# Supplementary Note: Sequential Replacements in a Minibinder Against an HNH Endonuclease Signature Motif Containing Protein

One arginine, midway along a target helix, gave this site its character: it stood among many other arginines and was met by several binder residues at once. The target was the HNH endonuclease signature motif containing protein from Rhodococcus, possibly a single domain of it. The binder was a minibinder of 70 residues.

Target sequence: MTLQKRIRPGANEADRLVSGTIIDRTFKTCTSCRVVKCLVEFAVDRSKPTGFRPVCALCRADYDLERRRAEPHHAWEADYRRRCRARSLLPVVRSFTRDELVEVHGDHCVDCGGPWDQLDHRIPVAAGGTHDLDNCRPICQPCNSRKLFESDRPRIAKFRAGQVCPRAVTS

Starting binder sequence: SEEEEMFRRFAREIAKDLGKDLSEEEIDEIVEQVLEAKRKYPFVNNVSYIFDILWDIIENGANPEDYFKE

Here is the predicted structure of the unmutated complex.
């Protein structure tokens, strides 16, 4: 039957594409850049009818970078929550804006006074640090690296060693 | 690269803190896992975030991809 010969890829697309990925190369149009790309350029997403995200990894990366530039405090909070989830830590959040951070600490790295490009958690997230104006500071990458080596690393190690049972269990 | 050297230094110090005896080959493999994940998600630029990933790989064999899923 000619209709069966023209069976839409979407009817069993996820099953066919997984099989095609093993045997045949399969392609998909990115809904953002509208370029046809190999499925390896897309993240797996079982919640989608296709089994893959509709936007390619490159366009997703560009969108994430633009979002982080436009509204950095939302991204800082999202990153904090992911870091807490990855370590089964209960997040403690008192939301703040970039302007509020700068009003408290100035528009510069708290350690060297130069340009800054990262958010510092004074007590690191991995050691149970909170996400609020009391614990957050603007910092540059070199100063952040120094803090990690000299201060955060031993604090994280001590915190993790003290977390023998209830806070260290994920299930 | 300078970034790669920094990640290797992080990995060595974390291993020392955890009492793990990692070879240079094992350190290279761990750093390569993180570099590969970072190439897929280039929006992550905070070195403390990368440090957390390295720590969890060395301590518990974590998958770096888990740090980028929503």
């Amino acid at each position: 039957m000619t209709l069966q010969k023209r069976i839409r890829p979407g009817a069993n697309e996820a099953d066919r594409l997984v099989s095609g990925t093993i045997i045949d190369r399969t392609f998909k149009t990115c809904t953002s850049c509208r370029v046809v790309k190999c499925l390896v350029e897309f993240a797996v997403d079982r919640s989608k009818p296709t089994g893959f995200r509709p936007v390619c990894a490159l366009c997703r990366a560009d969108y994430d970078l633009e979002r982080r530039r436009a509204e950095p405090h939302h991204a800082w909070e999202a990153d904090y929550r992911r870091r807490c989830r990855a370590r089964s830590l209960l997040p403690v959040v008192r939301s703040f804006t970039r302007d509020e951070l700068v009003e408290v600490h100035g528009d510069h790295c708290v350690d060297c006074g130069g340009p800054w490009d990262q958010l510092d958690h004074r007590i690191p997230v991995a050691a149970g640090g909170t996400h609020d104006l009391d614990n957050c500071r603007p910092i540059c990458q070199p100063c952040n690296s120094r803090k990690l080596f000299e201060s955060d690393r031993p604090r994280i190690a001590k915190f993790r060693a003290g977390q023998v049972c209830p806070r260290a269990v994920t299930s | 690269s300078e970034e790669e050297e920094m990640f290797r230094r992080f990995a060595r110090e974390i291993a020392k803190d955890l009492g793990k005896d990692l070879s240079e080959e094992e350190i290279d493999e761990i750093v390569e896992q993180v570099l590969e994940a970072k190439r897929k998600y280039p929006f992550v630029n905070n070195v403390s975030y990368i440090f957390d990933i390295l720590w969890d790989i060395i301590e518990n064999g974590a998958n770096p991809e888990d740090y980028f899923k929503e």

The arginine was R83 of the target. In the starting design, binder S48 hydrogen-bonded to it, D52 formed a salt bridge with it and Y49 lay against it. Nearby, target L148, F149 and I156 offered a greasy surface, while R87, R153 and R160 added positive charge.

All structures and binding effects described here were computed by a model, not measured. Each round placed replacements on the incumbent, the best design so far, and a variant became the new incumbent only if it was predicted to bind better.

## 1. M6Q, S48L and Y67I

Should the binder carry M6Q, S48L and Y67I, its affinity for the target was predicted to fall far below the incumbent's, which was kept. S48, in helix 3, had hydrogen-bonded to R83 and rested on L148. L48 still met L148, and also D152, but lost R83. In helix 4, I67 gave up Y67's contact with A86, and Q6 in helix 1 kept only a faint touch on S145. The binder also shifted on its target. Leucine cannot hydrogen-bond through its side chain, which may explain part of the loss.

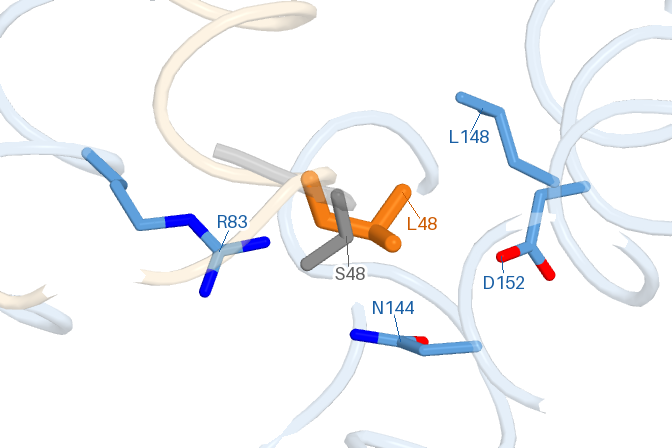
Close-up of S48L, with the old side chain in gray, the new one in orange and target residues R83, N144, L148 and D152 in blue. The close-ups each come from a single predicted structure, whose polar contacts are dashed; the text counts only contacts that most of the models share.

## 2. R9E, Y49G and K69R

Incorporating R9E, Y49G and K69R was predicted to leave affinity about the same, and the incumbent stayed. R9 in helix 1 had lain against F149; E9 had no steady partner. G49 in helix 3 lost the hydrogen bond to R82 and nearly all contact with D79 and R83. Near the C-terminus, K69 had used its backbone to bond R85, whereas R69 formed a salt bridge with target D15. That new charge pair may have offset the losses, though the contacts do not settle it.

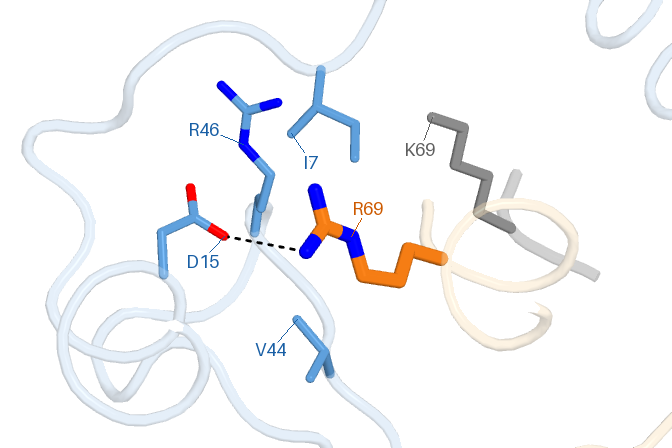
Close-up of K69R with target residues I7, D15, V44 and R46.

## 3. D52Y and D56Y

The D52Y and D56Y variant of the binder was predicted to lose a great deal of affinity, so the incumbent remained. Both positions lie in helix 3. D52 had paired with R83 and D56 with R87, and D52's backbone had also bonded R87. Y52 settled against A126 and I156, and Y56 against A86, while the binder shifted. Tyrosine adds surface but carries no negative charge to offer an arginine, a likely reason for the drop.

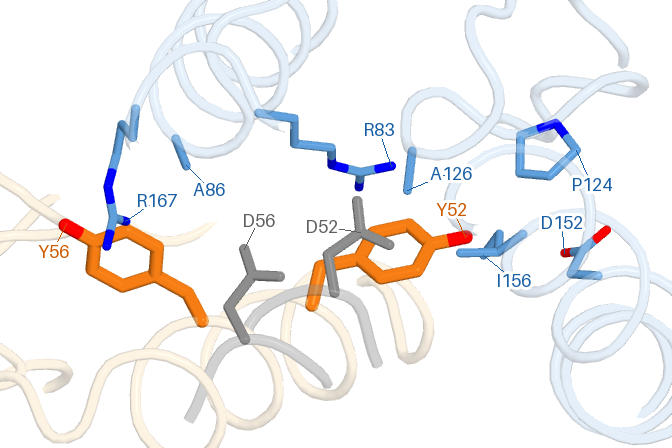
Close-up of D52Y and D56Y with target residues R83, A86, P124, A126, D152, I156 and R167.

## 4. S48V, F51Q and N60Y

Note on S48V, F51Q and N60Y in the binder: predicted to weaken binding to the target severely, leaving the incumbent in place. All three sit in helix 3. V48 kept S48's contact with L148 but not its hydrogen bond to R83. F51 had covered L148, R153 and I156; Q51 reached only L148. Y60 added no more than a light touch on A86 and R160. A polar glutamine is a poorer match than phenylalanine for a greasy patch, which may have contributed alongside the lost bond.

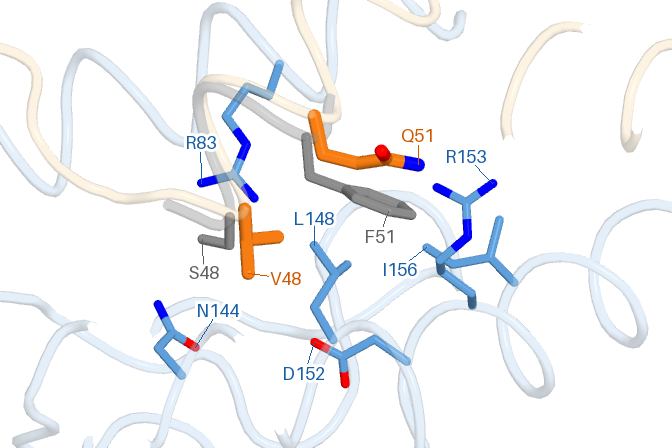
Close-up of S48V and F51Q with target residues R83, N144, L148, D152, R153 and I156.

## 5. F10Y and F51A

Comment attached to F10Y and F51A: the pair seemed, by prediction, not to matter for binding, and the incumbent stayed. F10 in helix 1 had sat against L148 and F149; Y10 kept both and added R153. In helix 3, A51 retained only L148 of F51's three contacts. The binder shifted, bringing M6 onto F149 but taking E13 off it. Because tyrosine keeps the aromatic ring, it may have helped to cover for the smaller alanine.

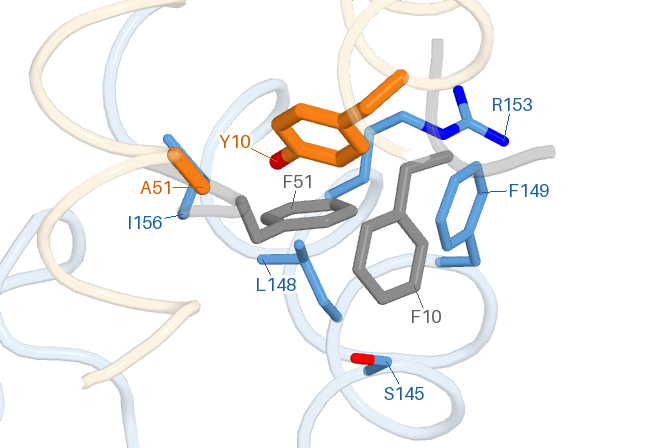
Close-up of F10Y and F51A with target residues S145, L148, F149, R153 and I156.

## 6. N45K, Y49E and K69E

What happened to predicted binding with N45K, Y49E and K69E was that it went down, and the incumbent held. K45, in the loop before helix 3, kept the backbone hydrogen bond to Q118. E69 exchanged K69's backbone bond to R85 for a salt bridge with R53. E49 still lay against D79 and R83 but lost the hydrogen bond to R82, and it placed a negative charge close to the negative D79. That repulsion is a plausible cause, though the three replacements were not separated.

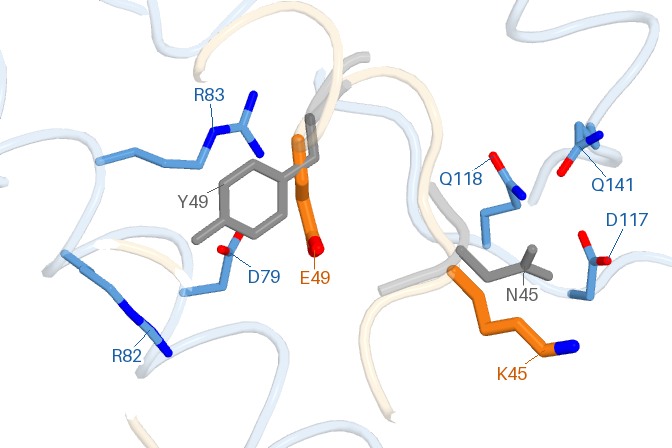
Close-up of Y49E and N45K with target residues D79, R82, R83, D117, Q118 and Q141.

## 7. D17T and K69E

Should the binder carry D17T and K69E, its affinity for the target was predicted to rise, and this variant became the new incumbent. In helix 1, D17 had formed a salt bridge with R153; T17 met the same arginine through a hydrogen bond. E69 kept the backbone bond to R85 and added a salt bridge to R46, with its side chain also bonding R46's backbone, despite lying near the like-charged D45. Elsewhere, R39 paired with target E41. The new partnership between E69 and R46 may account for some of the gain, but neither replacement was tested alone.

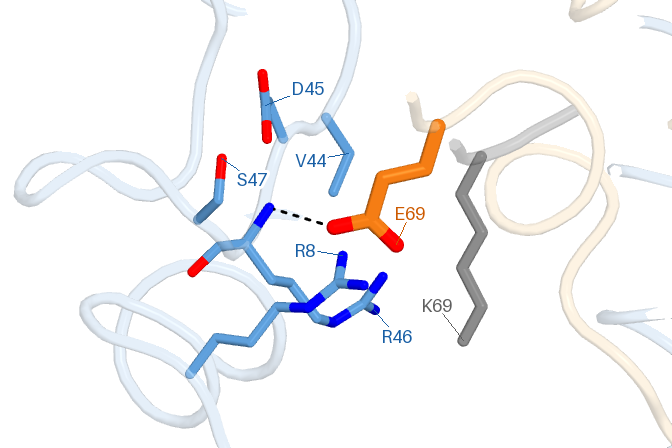
Close-up of K69E with target residues R8, V44, D45, R46 and S47.

## 8. D52S, E65Q and E70D

Incorporating D52S, E65Q and E70D was predicted to reduce affinity greatly, so the round 7 design remained the incumbent. S52 only grazed R83, losing D52's salt bridge and its backbone bond to R87. Q65 in helix 4 dropped E65's contact with V44. At the C-terminus, E70 had paired with R53 and R60, but the shorter D70 held neither. Fewer charge pairs with the target's arginines probably lay behind the fall.

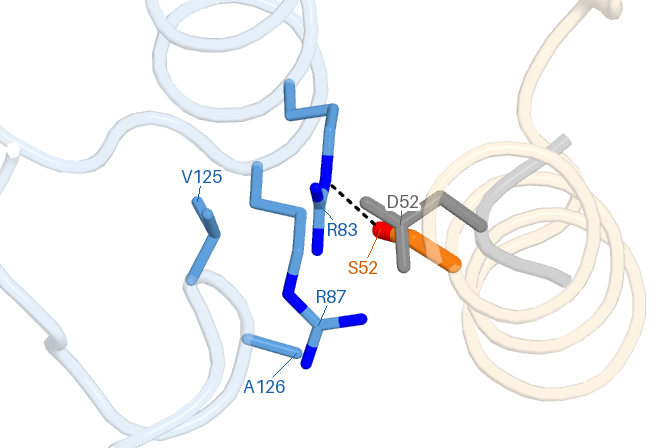
Close-up of D52S with target residues R83, R87, V125 and A126.

## 9. E13M, R39S and E65G

The E13M, R39S and E65G variant of the binder was predicted to lose much of its affinity, and the incumbent was unchanged. E13 in helix 1 had rested on F149; M13 lay instead against A61 and L65 in a shifted pose. S39 in helix 2 lost R39's salt bridge with E41, and G65 lost the contact with V44. F10 also came away from F149. Two of the new side chains were too small to replace what they removed, a possible reason for the result.

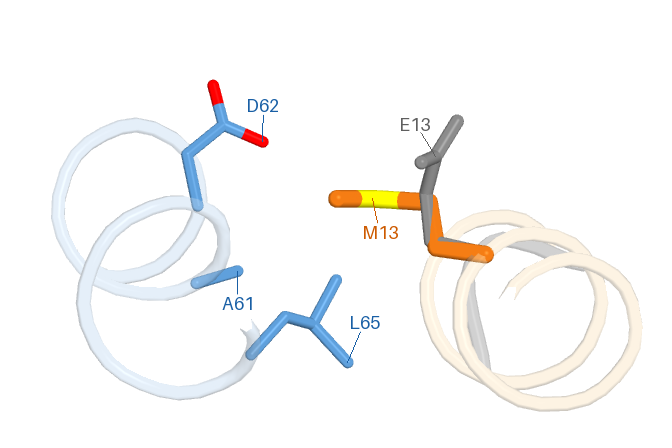
Close-up of E13M with target residues A61, D62 and L65, the old binder laid onto the new pose.

## 10. M6L, Y49M and E70P

Note on M6L, Y49M and E70P in the binder: predicted to strengthen binding to the target, making this variant the new incumbent. M6 had only brushed Q141 and S145, whereas L6 sat against F149. M49 kept Y49's contacts with D79 and R83. P70 gave up E70's salt bridges with R53 and R60, but rested on D45 and bonded R85 through its backbone. K40's side chain also gained a hydrogen bond to the backbone of F42. The greasy pairing of L6 with F149 may have helped, though credit cannot be divided among the three.

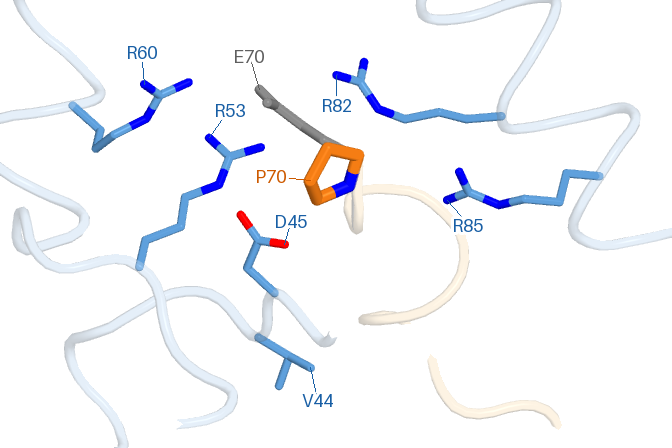
Close-up of E70P with target residues V44, D45, R53, R60, R82 and R85.

## 11. F51V and Y67E

Comment attached to F51V and Y67E: together they seemed, by prediction, to hurt binding, and the round 10 design stayed the incumbent. V51 held L148 but lost R153 and I156. E67 kept A86, left R83 and formed a salt bridge with R87. D52 and D56 paired with R87 as well, yet the backbone bonds from D66 and P70 to R85 disappeared. Valine's smaller surface may have cost more than the added charge pairs returned.

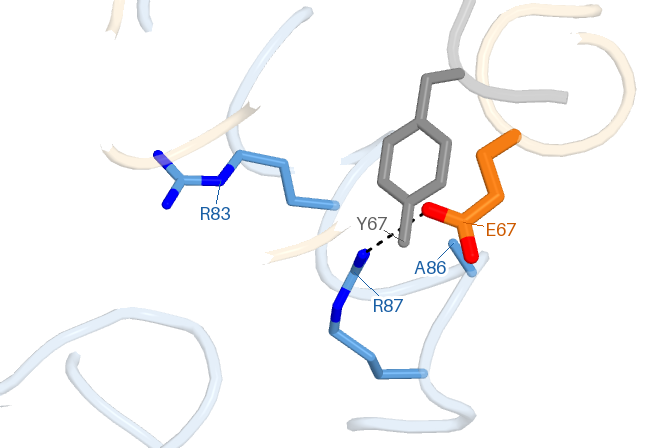
Close-up of Y67E with target residues R83, A86 and R87.

## 12. L6V and K40E

What happened to predicted binding with L6V and K40E was that it went down sharply, and the incumbent was retained. V6 lost F149 and only skimmed S145. K40 in helix 2 had lain against F42 and A57, with its side chain bonded to the backbone of V40 and F42; E40 kept none of this. The pose shifted, and Y41 left A43. Valine is shorter than leucine, and glutamate reverses lysine's charge, so either change could have contributed.

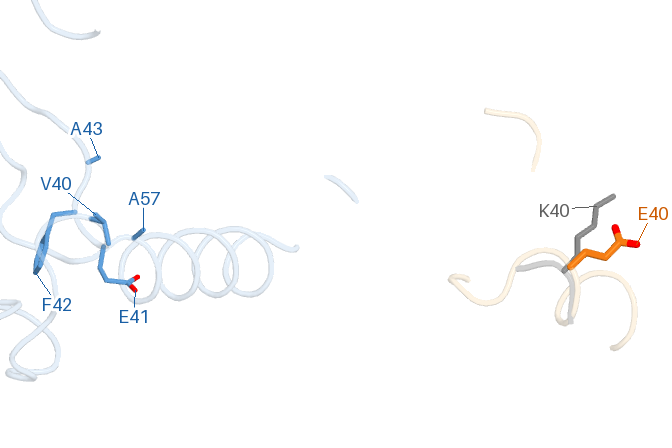
Close-up of K40E with target residues V40, E41, F42, A43 and A57.

## 13. D52G and D56L

Should the binder carry D52G and D56L, its affinity for the target was predicted to fall steeply, so the incumbent stood. D52 had held R83 by a salt bridge and R87 through its backbone, while D56 had only skirted A86 and R87. The model could not place this variant reliably, so its new contacts cannot be read. Glycine has no charged side chain to offer R83, which may be part of the explanation.

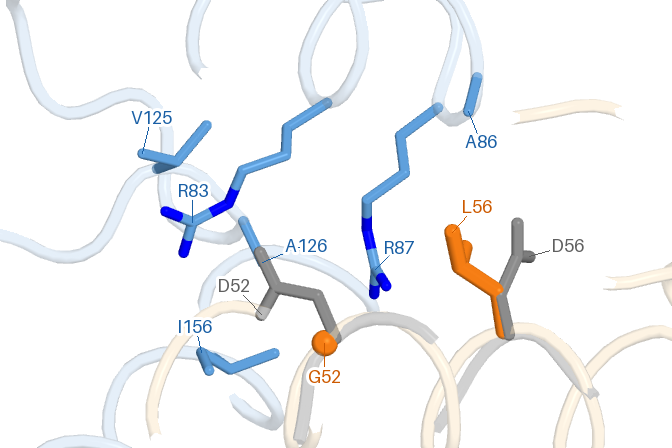
Close-up of D52G and D56L with target residues R83, A86, R87, V125, A126 and I156, the variant laid onto the earlier design's pose.

## 14. E59R and F68I

Incorporating E59R and F68I was predicted to reduce affinity by a wide margin, and the incumbent did not change. E59, late in helix 3, had formed a salt bridge with R160; R59 found no steady partner. F68 in helix 4 had touched R53 and R82 only lightly, and I68 kept just a trace of R82. D52 and D56 gained salt bridges with R87, without rescuing the prediction. An arginine facing R160 would repel it, a likely contributor.

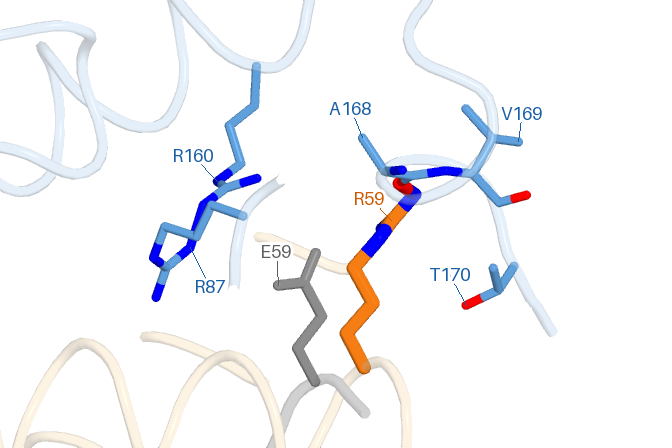
Close-up of E59R with target residues R87, R160, A168, V169 and T170.

## 15. E13A and D52P

The E13A and D52P variant of the binder was predicted to lose a large share of its affinity, and the incumbent was kept. E13 had rested on F149, and D52 had held R83 and R87. Here too the model gave no dependable placement, so the replacements' own contacts remain unknown. Proline fits poorly within a helix and has no charge for R83, so D52P may have done harm in both ways.

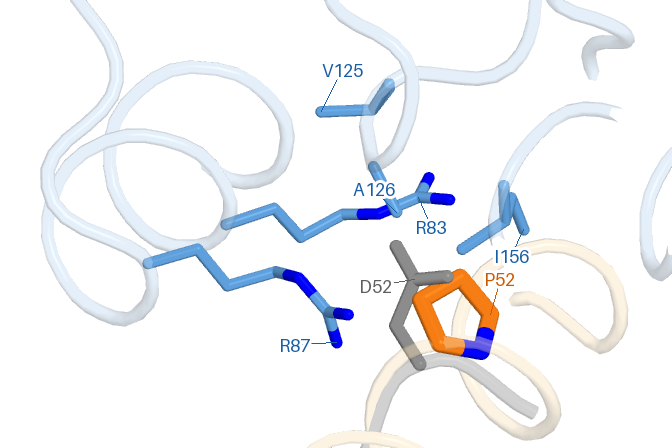
Close-up of D52P with target residues R83, R87, V125, A126 and I156, the variant laid onto the earlier design's pose.

## 16. F10D and F68Y

Note on F10D and F68Y in the binder: predicted to weaken binding to the target, with the incumbent unchanged. F10 had covered L148 and F149, whereas D10 met nothing steadily. L6 moved from F149 to S145, and Y67 lost R83. Y68 stayed at the margin, near R82. D56 did gain a salt bridge with R87. A charged aspartate suits a greasy patch badly, the probable source of at least some of the loss.

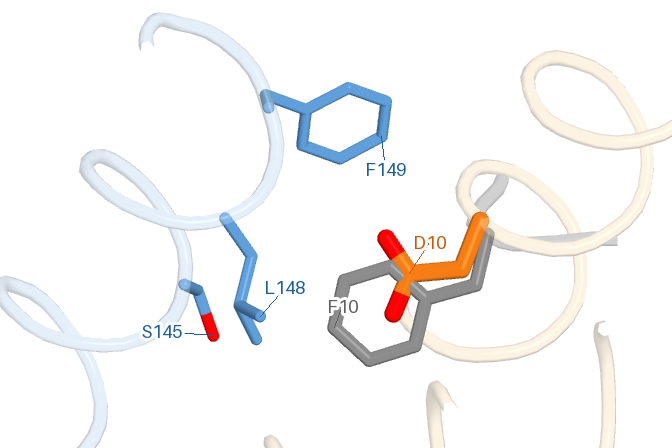
Close-up of F10D with target residues S145, L148 and F149.

## 17. E26K and E59P

Comment attached to E26K and E59P: the pair seemed, by prediction, to hurt binding, and the incumbent remained. Position 26 in helix 2 had no steady target contact before or after. P59 lost E59's salt bridge and only grazed R160. D56 formed new salt bridges with R87 and R160, but the backbone bonds from V47 to Q118 and from S48 to R83 were lost. Proline brings no charge and can disturb a helix, which may explain why the surroundings changed too.

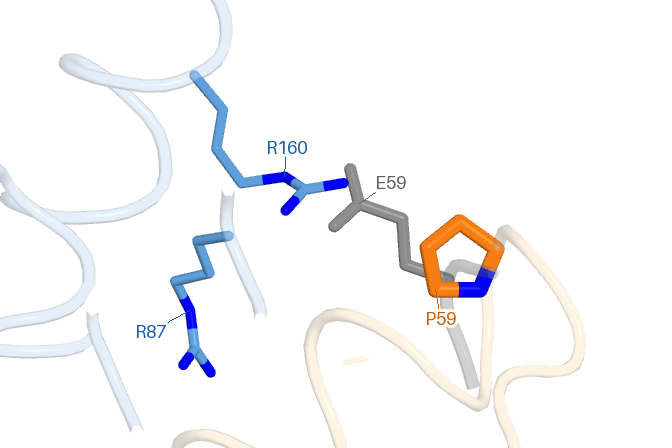
Close-up of E59P with target residues R87 and R160.

## 18. T17D, N45L and W55L

What happened to predicted binding with T17D, N45L and W55L was that it went down heavily, and the incumbent survived. D17 restored the salt bridge with R153. L45 kept the backbone bond to Q118 but lost N45's side-chain bond to the backbone of D117. W55 in helix 3 had spanned R153, I156 and A157, whereas L55 met only R87. Leucine's smaller, non-aromatic side chain may have left that surface poorly covered.

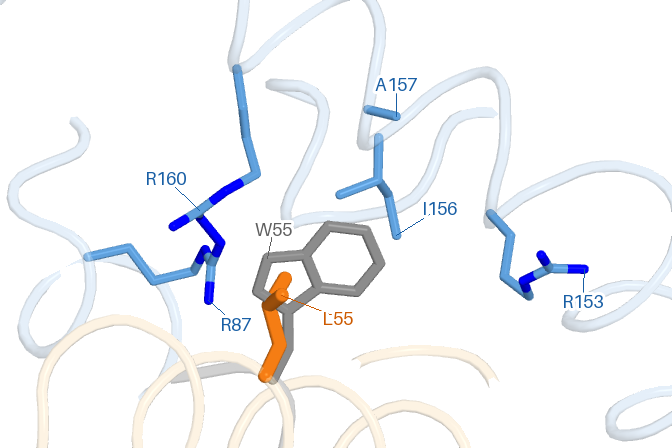
Close-up of W55L with target residues R87, R153, I156, A157 and R160.

## The resulting design

The best design overall was the round 10 variant, which carried D17T and K69E from round 7 together with M6L, Y49M and E70P. It was predicted to bind better than the starting design, and the model placed its interface with confidence.

Final binder sequence: SEEEELFRRFAREIAKTLGKDLSEEEIDEIVEQVLEAKRKYPFVNNVSMIFDILWDIIENGANPEDYFEP

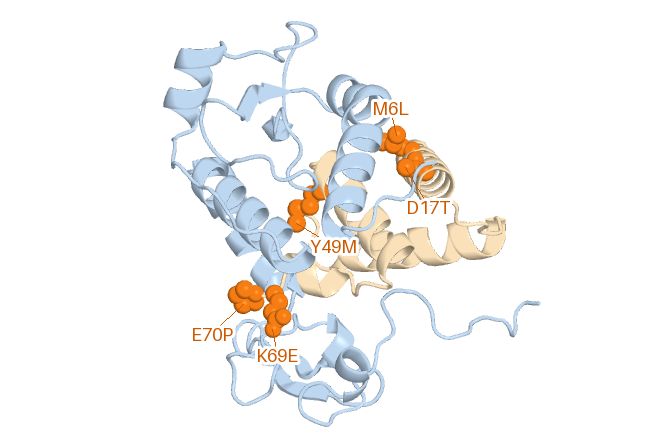
The whole final complex, with the target in pale blue, the binder in pale orange and the side chains that differ from the start shown as orange spheres.

## What this target wants from a binder

Every round combined replacements, so these lessons are what the predictions favor, not isolated effects.

The firmest concerns binder position 52, which wants an aspartate facing R83. Tyrosine, serine, glycine and proline each appeared there in a variant predicted to be far worse. Position 59 favors a glutamate for R160; arginine and proline both accompanied losses. Position 48 favors a small polar serine that can bond R83, since leucine and valine kept the greasy contact but fared badly.

Against L148, F149 and I156, the predictions favor greasy or aromatic side chains. Position 10 accepted phenylalanine or tyrosine, but aspartate accompanied a loss. Position 55 favors tryptophan, on the evidence of one variant. Position 51 is less certain: phenylalanine made the widest contact, and glutamine and valine came with losses, yet alanine did not when paired with F10Y. At position 6, leucine was part of a gain, while glutamine and valine were in losing sets.

Near D79, position 49 accepted methionine and tolerated glycine, but glutamate is best avoided. Position 40 favors lysine over glutamate. At position 69, glutamate can reach R46, though it appeared in both a gain and a loss. Threonine at position 17 belonged to a gain and aspartate to a later loss, but neither was tested alone.

In short, the predictions favor acidic side chains matched to particular arginines, a polar serine beside R83 and a broad greasy face over L148 and F149. Extra charge pairs with R87 did not make up for losing these features.